Side-chain replacements in a minibinder against a PTS EIIA domain

The target was a PTS EIIA type-1 domain-containing protein from Lactobacillales, of which the sequence used may represent a single domain. Its site consisted mainly of loops, with contributions from helices and strands, and combined hydrophobic side chains with histidines and charged residues.

Target sequence: MFGLFKSKSNEINTPVNGEVVELKEVSDPVFGEKMMGEGFAVKPSDGKICSPVKGTIKSVFPSLHALTLKAEDGLDVLIHIGLDTVELNGEGFSSSIQEGQKVKAGDPLVQVDLAFLAEKNKDNIVIVVFPEMKDKEVSVHLGEKQVGEVAAVLK

Starting minibinder, 65 residues: MNLEDIPDEPSPESIKLAKKLLREVGKKKGLTDKKIKEIFDLFDKKDKDIQHIALRKLIVQLENQ

Modelled complex:
Amino acid sequence: MFGLFKSKSNEINTPVNGEVVELKEVSDPVFGEKMMGEGFAVKPSDGKICSPVKGTIKSVFPSLHALTLKAEDGLDVLIHIGLDTVELNGEGFSSSIQEGQKVKAGDPLVQVDLAFLAEKNKDNIVIVVFPEMKDKEVSVHLGEKQVGEVAAVLK
Amino acid sequence: MNLEDIPDEPSPESIKLAKKLLREVGKKKGLTDKKIKEIFDLFDKKDKDIQHIALRKLIVQLENQ
């Protein structure tokens, strides 16, 4: 079986250190009821948000609280940082990423000041969803994870 | 009108068209005007890109019922 190996394109790493949970744990029904698609969430232990996949930055929302990537296999990935964090207008977020930038899994994307979010009474849960994904299930690997570890497998 | 008639790129126009279609499909599937308004109010709190995605996905879900 020379030249055959399992594709890692179906593995999605955690974007942040913390506790990986199912989407149903997200209190916002837009995400928790999967209106944005299948995925998972992470209750973060720090504010260093990293790429869950190898791919390309597709868009960066003006307030830096959300961004989209296109994985190498063409999968669209949306990362949403916290709930109602668009209302912060970029305060508490910093990043130097740009649209079209190529990234590897684990590359830094956004730095989030978790203490600032707490001061503003914002839920800091980090959400990963696959809005355009069809005919695949998300097998979520629950529990404490560090960046570099697999949070979900698409199958 | 169907989902193919709505521009793929998020914009005020695409969101307006998606809301119109969602109302049409939702009423056919038994959603009340009150329920549809509650959904729109929930989505209106989100960024335009998220509104666009959520509206389109919900239309597909309703059509598949």

In the starting design, L42 and F43 of the binder's second helix lay against the target around V30 and M35. The following loop carried K46 and D47, and the third helix covered target M36, F61 and P131. All structures and binding outcomes described here were predictions, unsupported by any measurement of affinity. Each variant was made from, and compared with, the best design up to that point, termed the reference.

The first replacement, K57W, altered a third-helix lysine that rested against target M36, G37 and P131 and formed a hydrogen bond to the P131 backbone. Predicted binding was essentially unchanged, and the starting design remained the reference. The tryptophan still touched M36 and G37 but exchanged P131 for E132, so the new packing may have roughly offset the lost hydrogen bond.

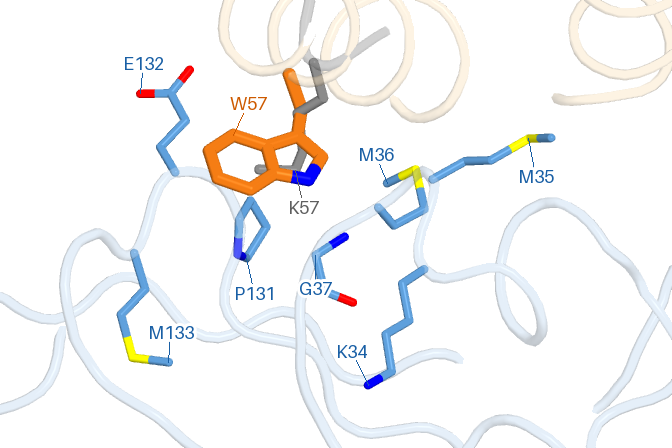
K57W is shown with the old side chain in gray, the new one in orange and target residues, including M36, G37, P131 and E132, in blue. Throughout, dashed lines are the polar contacts of just the one model drawn; only those that persist from model to model count as bonds in the text.

In the second helix, L42Y replaced a leucine in contact with target P29, V30 and M35. This variant ranked worse. It could not be placed reliably on the target, leaving its contacts unknown, although a rigid phenolic ring may have fitted this nonpolar patch less well than leucine.

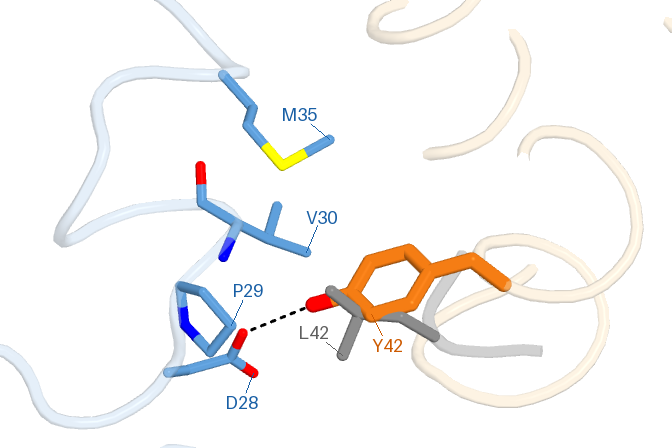
L42Y is shown beside target D28, P29, V30 and M35.

D47W changed the loop aspartate, which lay against target F61 and V86 and was hydrogen-bonded to H65. Predicted binding was reduced, and the model gave no dependable arrangement of the complex. Loss of the carboxylate that partnered the histidine was one plausible cause, and the bulk of the indole another.

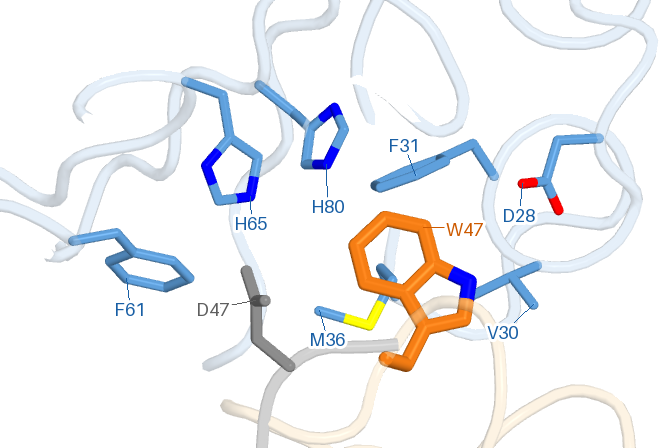
D47W is superimposed on the earlier design's pose, near target F61, H65 and H80.

L42V shortened the binder side chain that met target P29, V30 and M35. The variant ranked below the reference, and its position on the target was uncertain. Valine has less reach than leucine and is less favorable in a helix, and either property could have mattered.

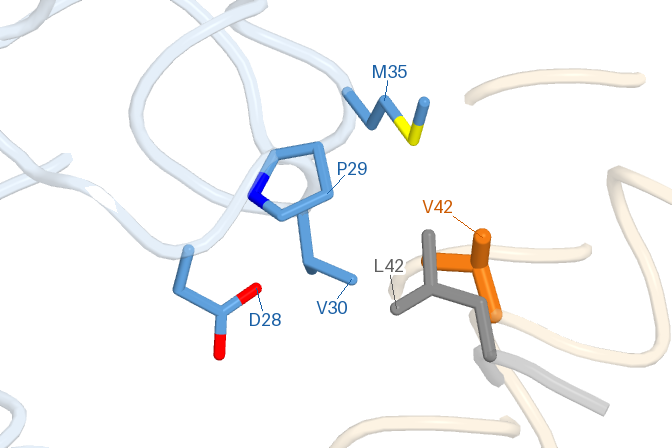
L42V is drawn with target D28, P29, V30 and M35.

With D47I, a branched hydrocarbon took the place of the aspartate beside target F61, H65 and V86. The result was reduced predicted binding, with no trustworthy model of the interface. Isoleucine's side chain cannot form hydrogen bonds, which suggested that hydrophobicity near F61 and V86 was no substitute for a polar link to H65.

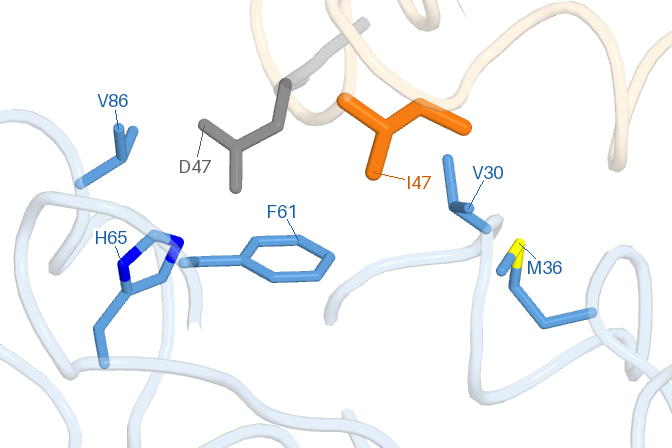
D47I is overlaid on the earlier design's pose, with target F61, H65 and V86.

A54W enlarged a third-helix alanine that only grazed target M35 and M36. It ranked worse than the starting design. No binding orientation could be assigned with confidence, but the space next to the methionines may have been too small for an indole ring.

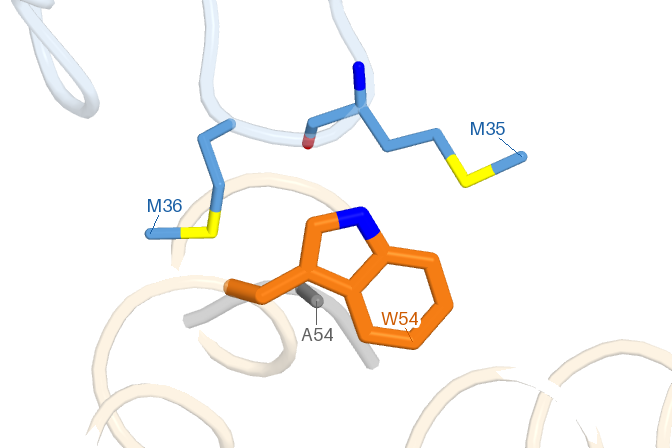
A54W appears next to target M35 and M36.

The neighboring binder residue, I53, packed against target M36 and P131, and I53F made it aromatic. Predicted binding fell. The modelled complex was too uncertain to interpret, though a flat, longer ring might have matched this surface less closely than a branched aliphatic group.

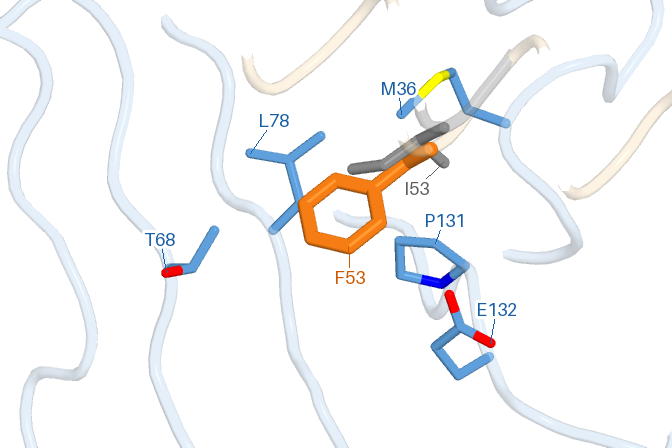
I53F is shown among target M36, T68, L78, P131 and E132.

I53S instead put a small polar residue at the same contact with target M36 and P131. This variant also ranked worse and lacked a reliable placement. Serine probably gave up nonpolar packing, and the two results together suggested that both shape and hydrophobicity mattered here.

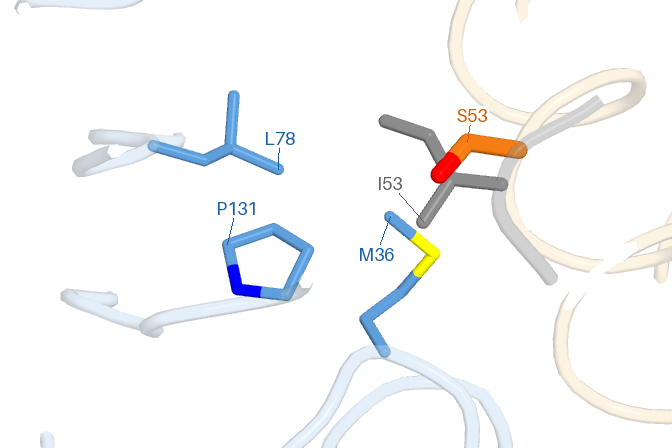
I53S is shown with target M36, L78 and P131.

D49E added a methylene group to a third-helix aspartate that touched target F61. Predicted binding improved, and the variant became the reference. The glutamate likewise touched F61, while binder K46 lost its salt bridge to target D84, so the contacts did not explain the gain. Glutamate's greater preference for helices may have contributed.

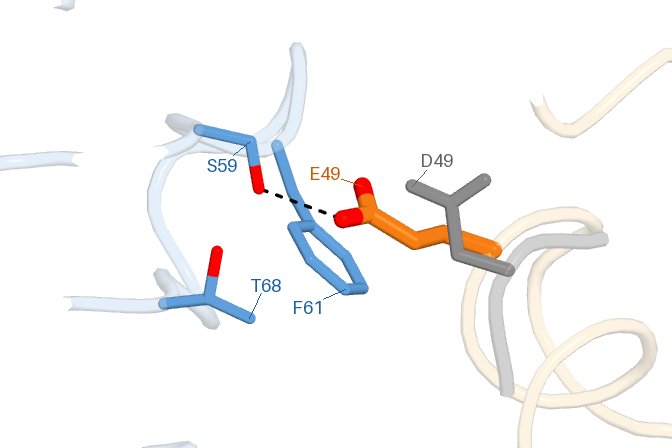
D49E is drawn beside target S59, F61 and T68.

On this background, L42K introduced a charge at a leucine whose packing was now confined to target P29. The variant ranked worse. The lysine touched P29 and M35 and formed a salt bridge with target E33; elsewhere, binder K46 regained its bridge to D84 and binder D47 lost contact with F61. Exposed ion pairs often yield little net benefit, and these apparently did not compensate for removing leucine from a nonpolar patch.

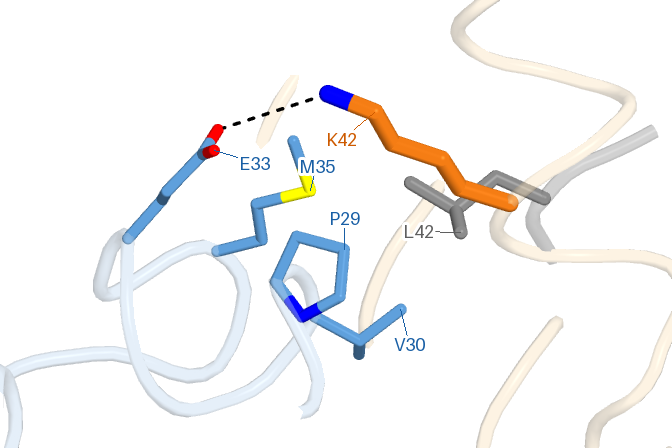
L42K is shown with target P29, V30, E33 and M35.

D47Q placed a longer, neutral amide where the aspartate contacted target F61, H65 and V86. Predicted binding was reduced. Glutamine retained only the contact with V86, losing both the packing against F61 and the hydrogen bond to H65. Polarity alone therefore seemed insufficient at this position.

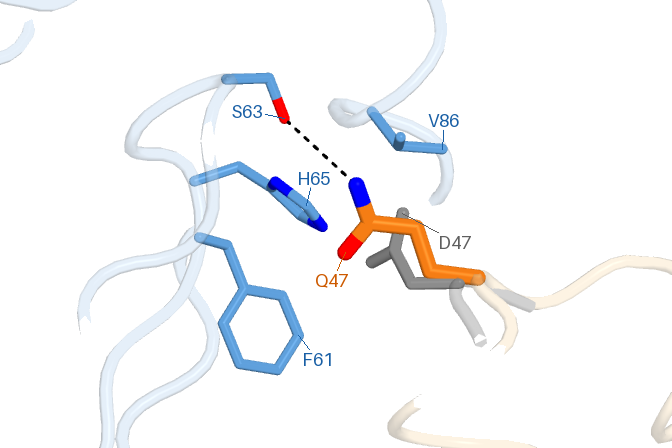
D47Q appears with target F61, S63, H65 and V86.

D47E lengthened the same aspartate, next to target F61, H65 and V86, while retaining its charge. This variant ranked far better and was carried forward, giving a reference with both E47 and E49. The glutamate preserved the aspartate's contacts and added a hydrogen bond to target H80. Binder I50 also came to rest against H80, and binder K46 recovered its salt bridge with target D84. Since the similarly sized glutamine had ranked worse, the gain probably required reach and a carboxylate together, which would suit a site lined with histidines.

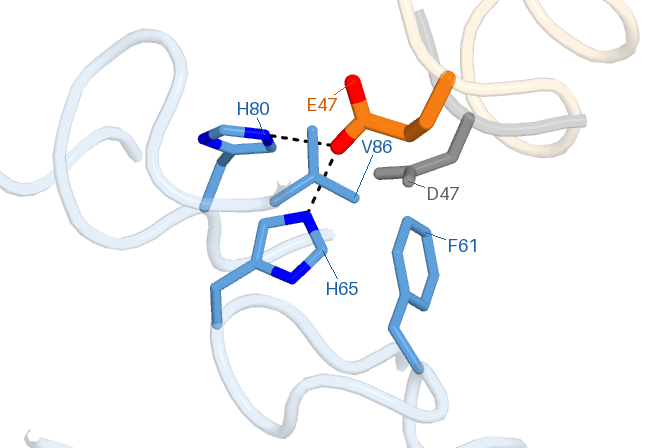
D47E is shown among target F61, H65, H80 and V86.

K46Y replaced the loop lysine that formed salt bridges with target D28 and D84 and leaned on V30. Predicted binding declined. The tyrosine made a hydrogen bond to D28 and packed against D28, V30, F31 and H80, while binder K45 paired with D28 and binder E49 bonded to target S59. However, the original salt bridges were gone, binder E47 lost its hydrogen bond to H80, and binder I50 and K57 ceased to pack against H80 and G37, respectively. The ring appeared to have gained its contacts at the expense of more valuable ones.

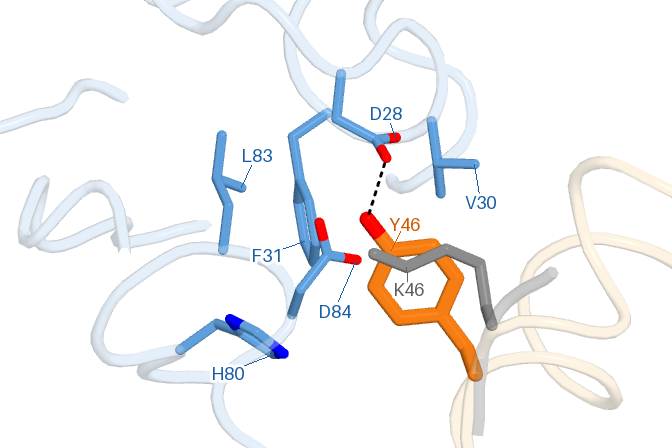
K46Y is drawn with target D28, V30, F31, H80 and D84.

Toward the end of the third helix, V60Y altered a valine in only marginal contact with target K134. The ranking was about the same, and the reference was retained. The tyrosine lay along K134 and formed a hydrogen bond with it, but a contact with a flexible, probably exposed lysine may have been worth little.

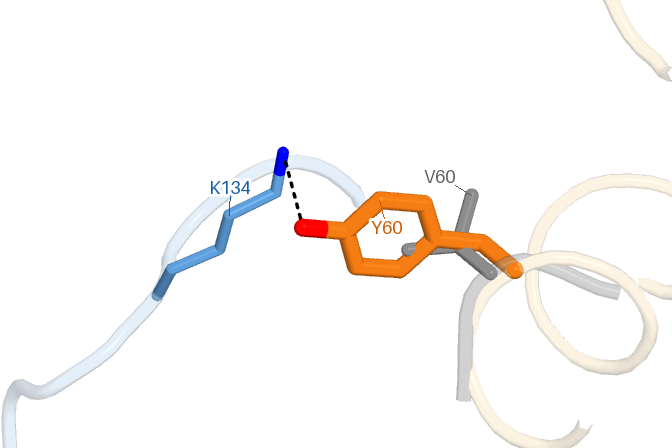
V60Y is shown next to target K134.

K57S shortened the lysine that contacted target M36 and G37 and bonded to the backbone of P131. Predicted binding was improved, and S57 joined E47 and E49 in the reference. The serine formed hydrogen bonds to the backbone of M36, G37 and P131 and packed against M36 and P131. Binder I39, I50 and A54 gained contacts with target M35, L78 and M36, respectively, suggesting that the short hydroxyl side chain let the helices settle closer. This apparently outweighed the loss of the bridge from binder K46 to D84, and of the contacts of binder E47 with F61 and H80.

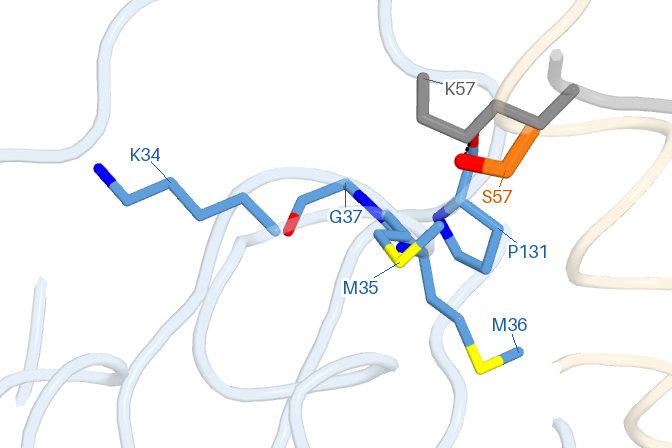
K57S is shown with target K34, M35, M36, G37 and P131.

A54Y introduced an aromatic ring at the alanine that now sat against target M36. The variant ranked far worse. The tyrosine reached target V30, M35 and M36, but binder F43 lost its contacts with V30 and M35, and binder I39 lost M35. The ring seemed to displace the second helix from a surface it had already covered, an interpretation also consistent with the result for tryptophan at this position.

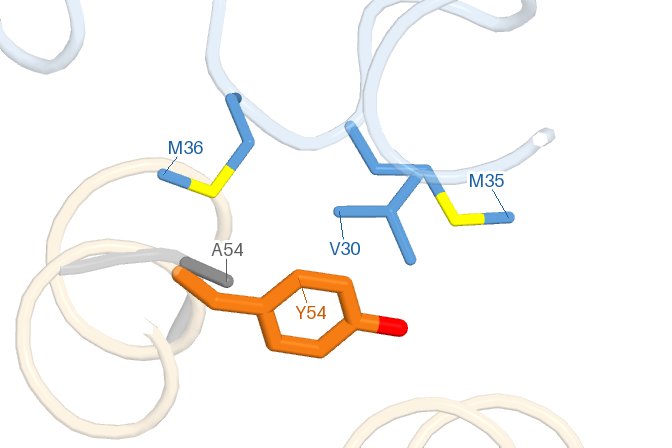
A54Y is drawn beside target V30, M35 and M36.

The best design overall carried D47E, D49E and K57S. It ranked far better than the starting design, and its interface was predicted with confidence.

Final sequence: MNLEDIPDEPSPESIKLAKKLLREVGKKKGLTDKKIKEIFDLFDKKEKEIQHIALRSLIVQLENQ

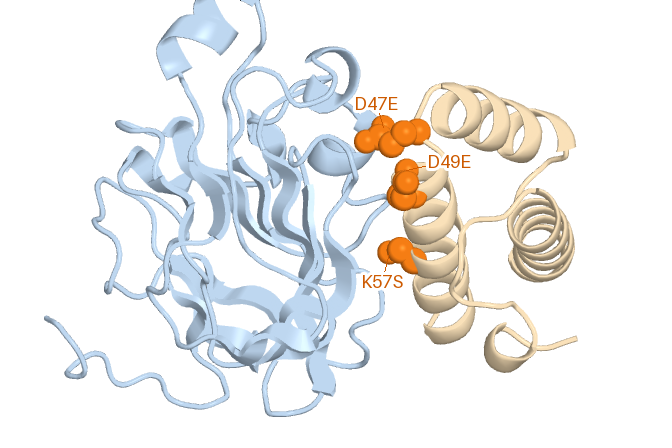
The final complex is shown with the target in pale blue, the binder in pale orange and the side chains that differ from the start as orange spheres.

Taken together, the predictions favored a binder that covered the target's hydrophobic surface without crowding it. Binder I39, L42 and F43 occupied the patch formed by target P29, V30 and M35, while I50, I53 and A54 gathered around M36, with I50 extending to F61, L78 and H80. Leucine was preferred to tyrosine, valine or lysine at position 42, isoleucine to phenylalanine or serine at 53, and alanine to large rings at 54.

Around this core, the predictions favored lysine at 46 facing target D28, glutamate at 47 bonded to H65, glutamate at 49 beside F61, and serine at 57 against the target backbone. Binder R56, V60, Q61 and N64 completed the interface at target E132, K134 and the backbone of K34 and M35, although only V60 was varied. The changes to avoid were removal of the carboxylate at 47 and new aromatic bulk at 42, 46, 47, 53 or 54, while rings at 57 and 60 brought no predicted benefit.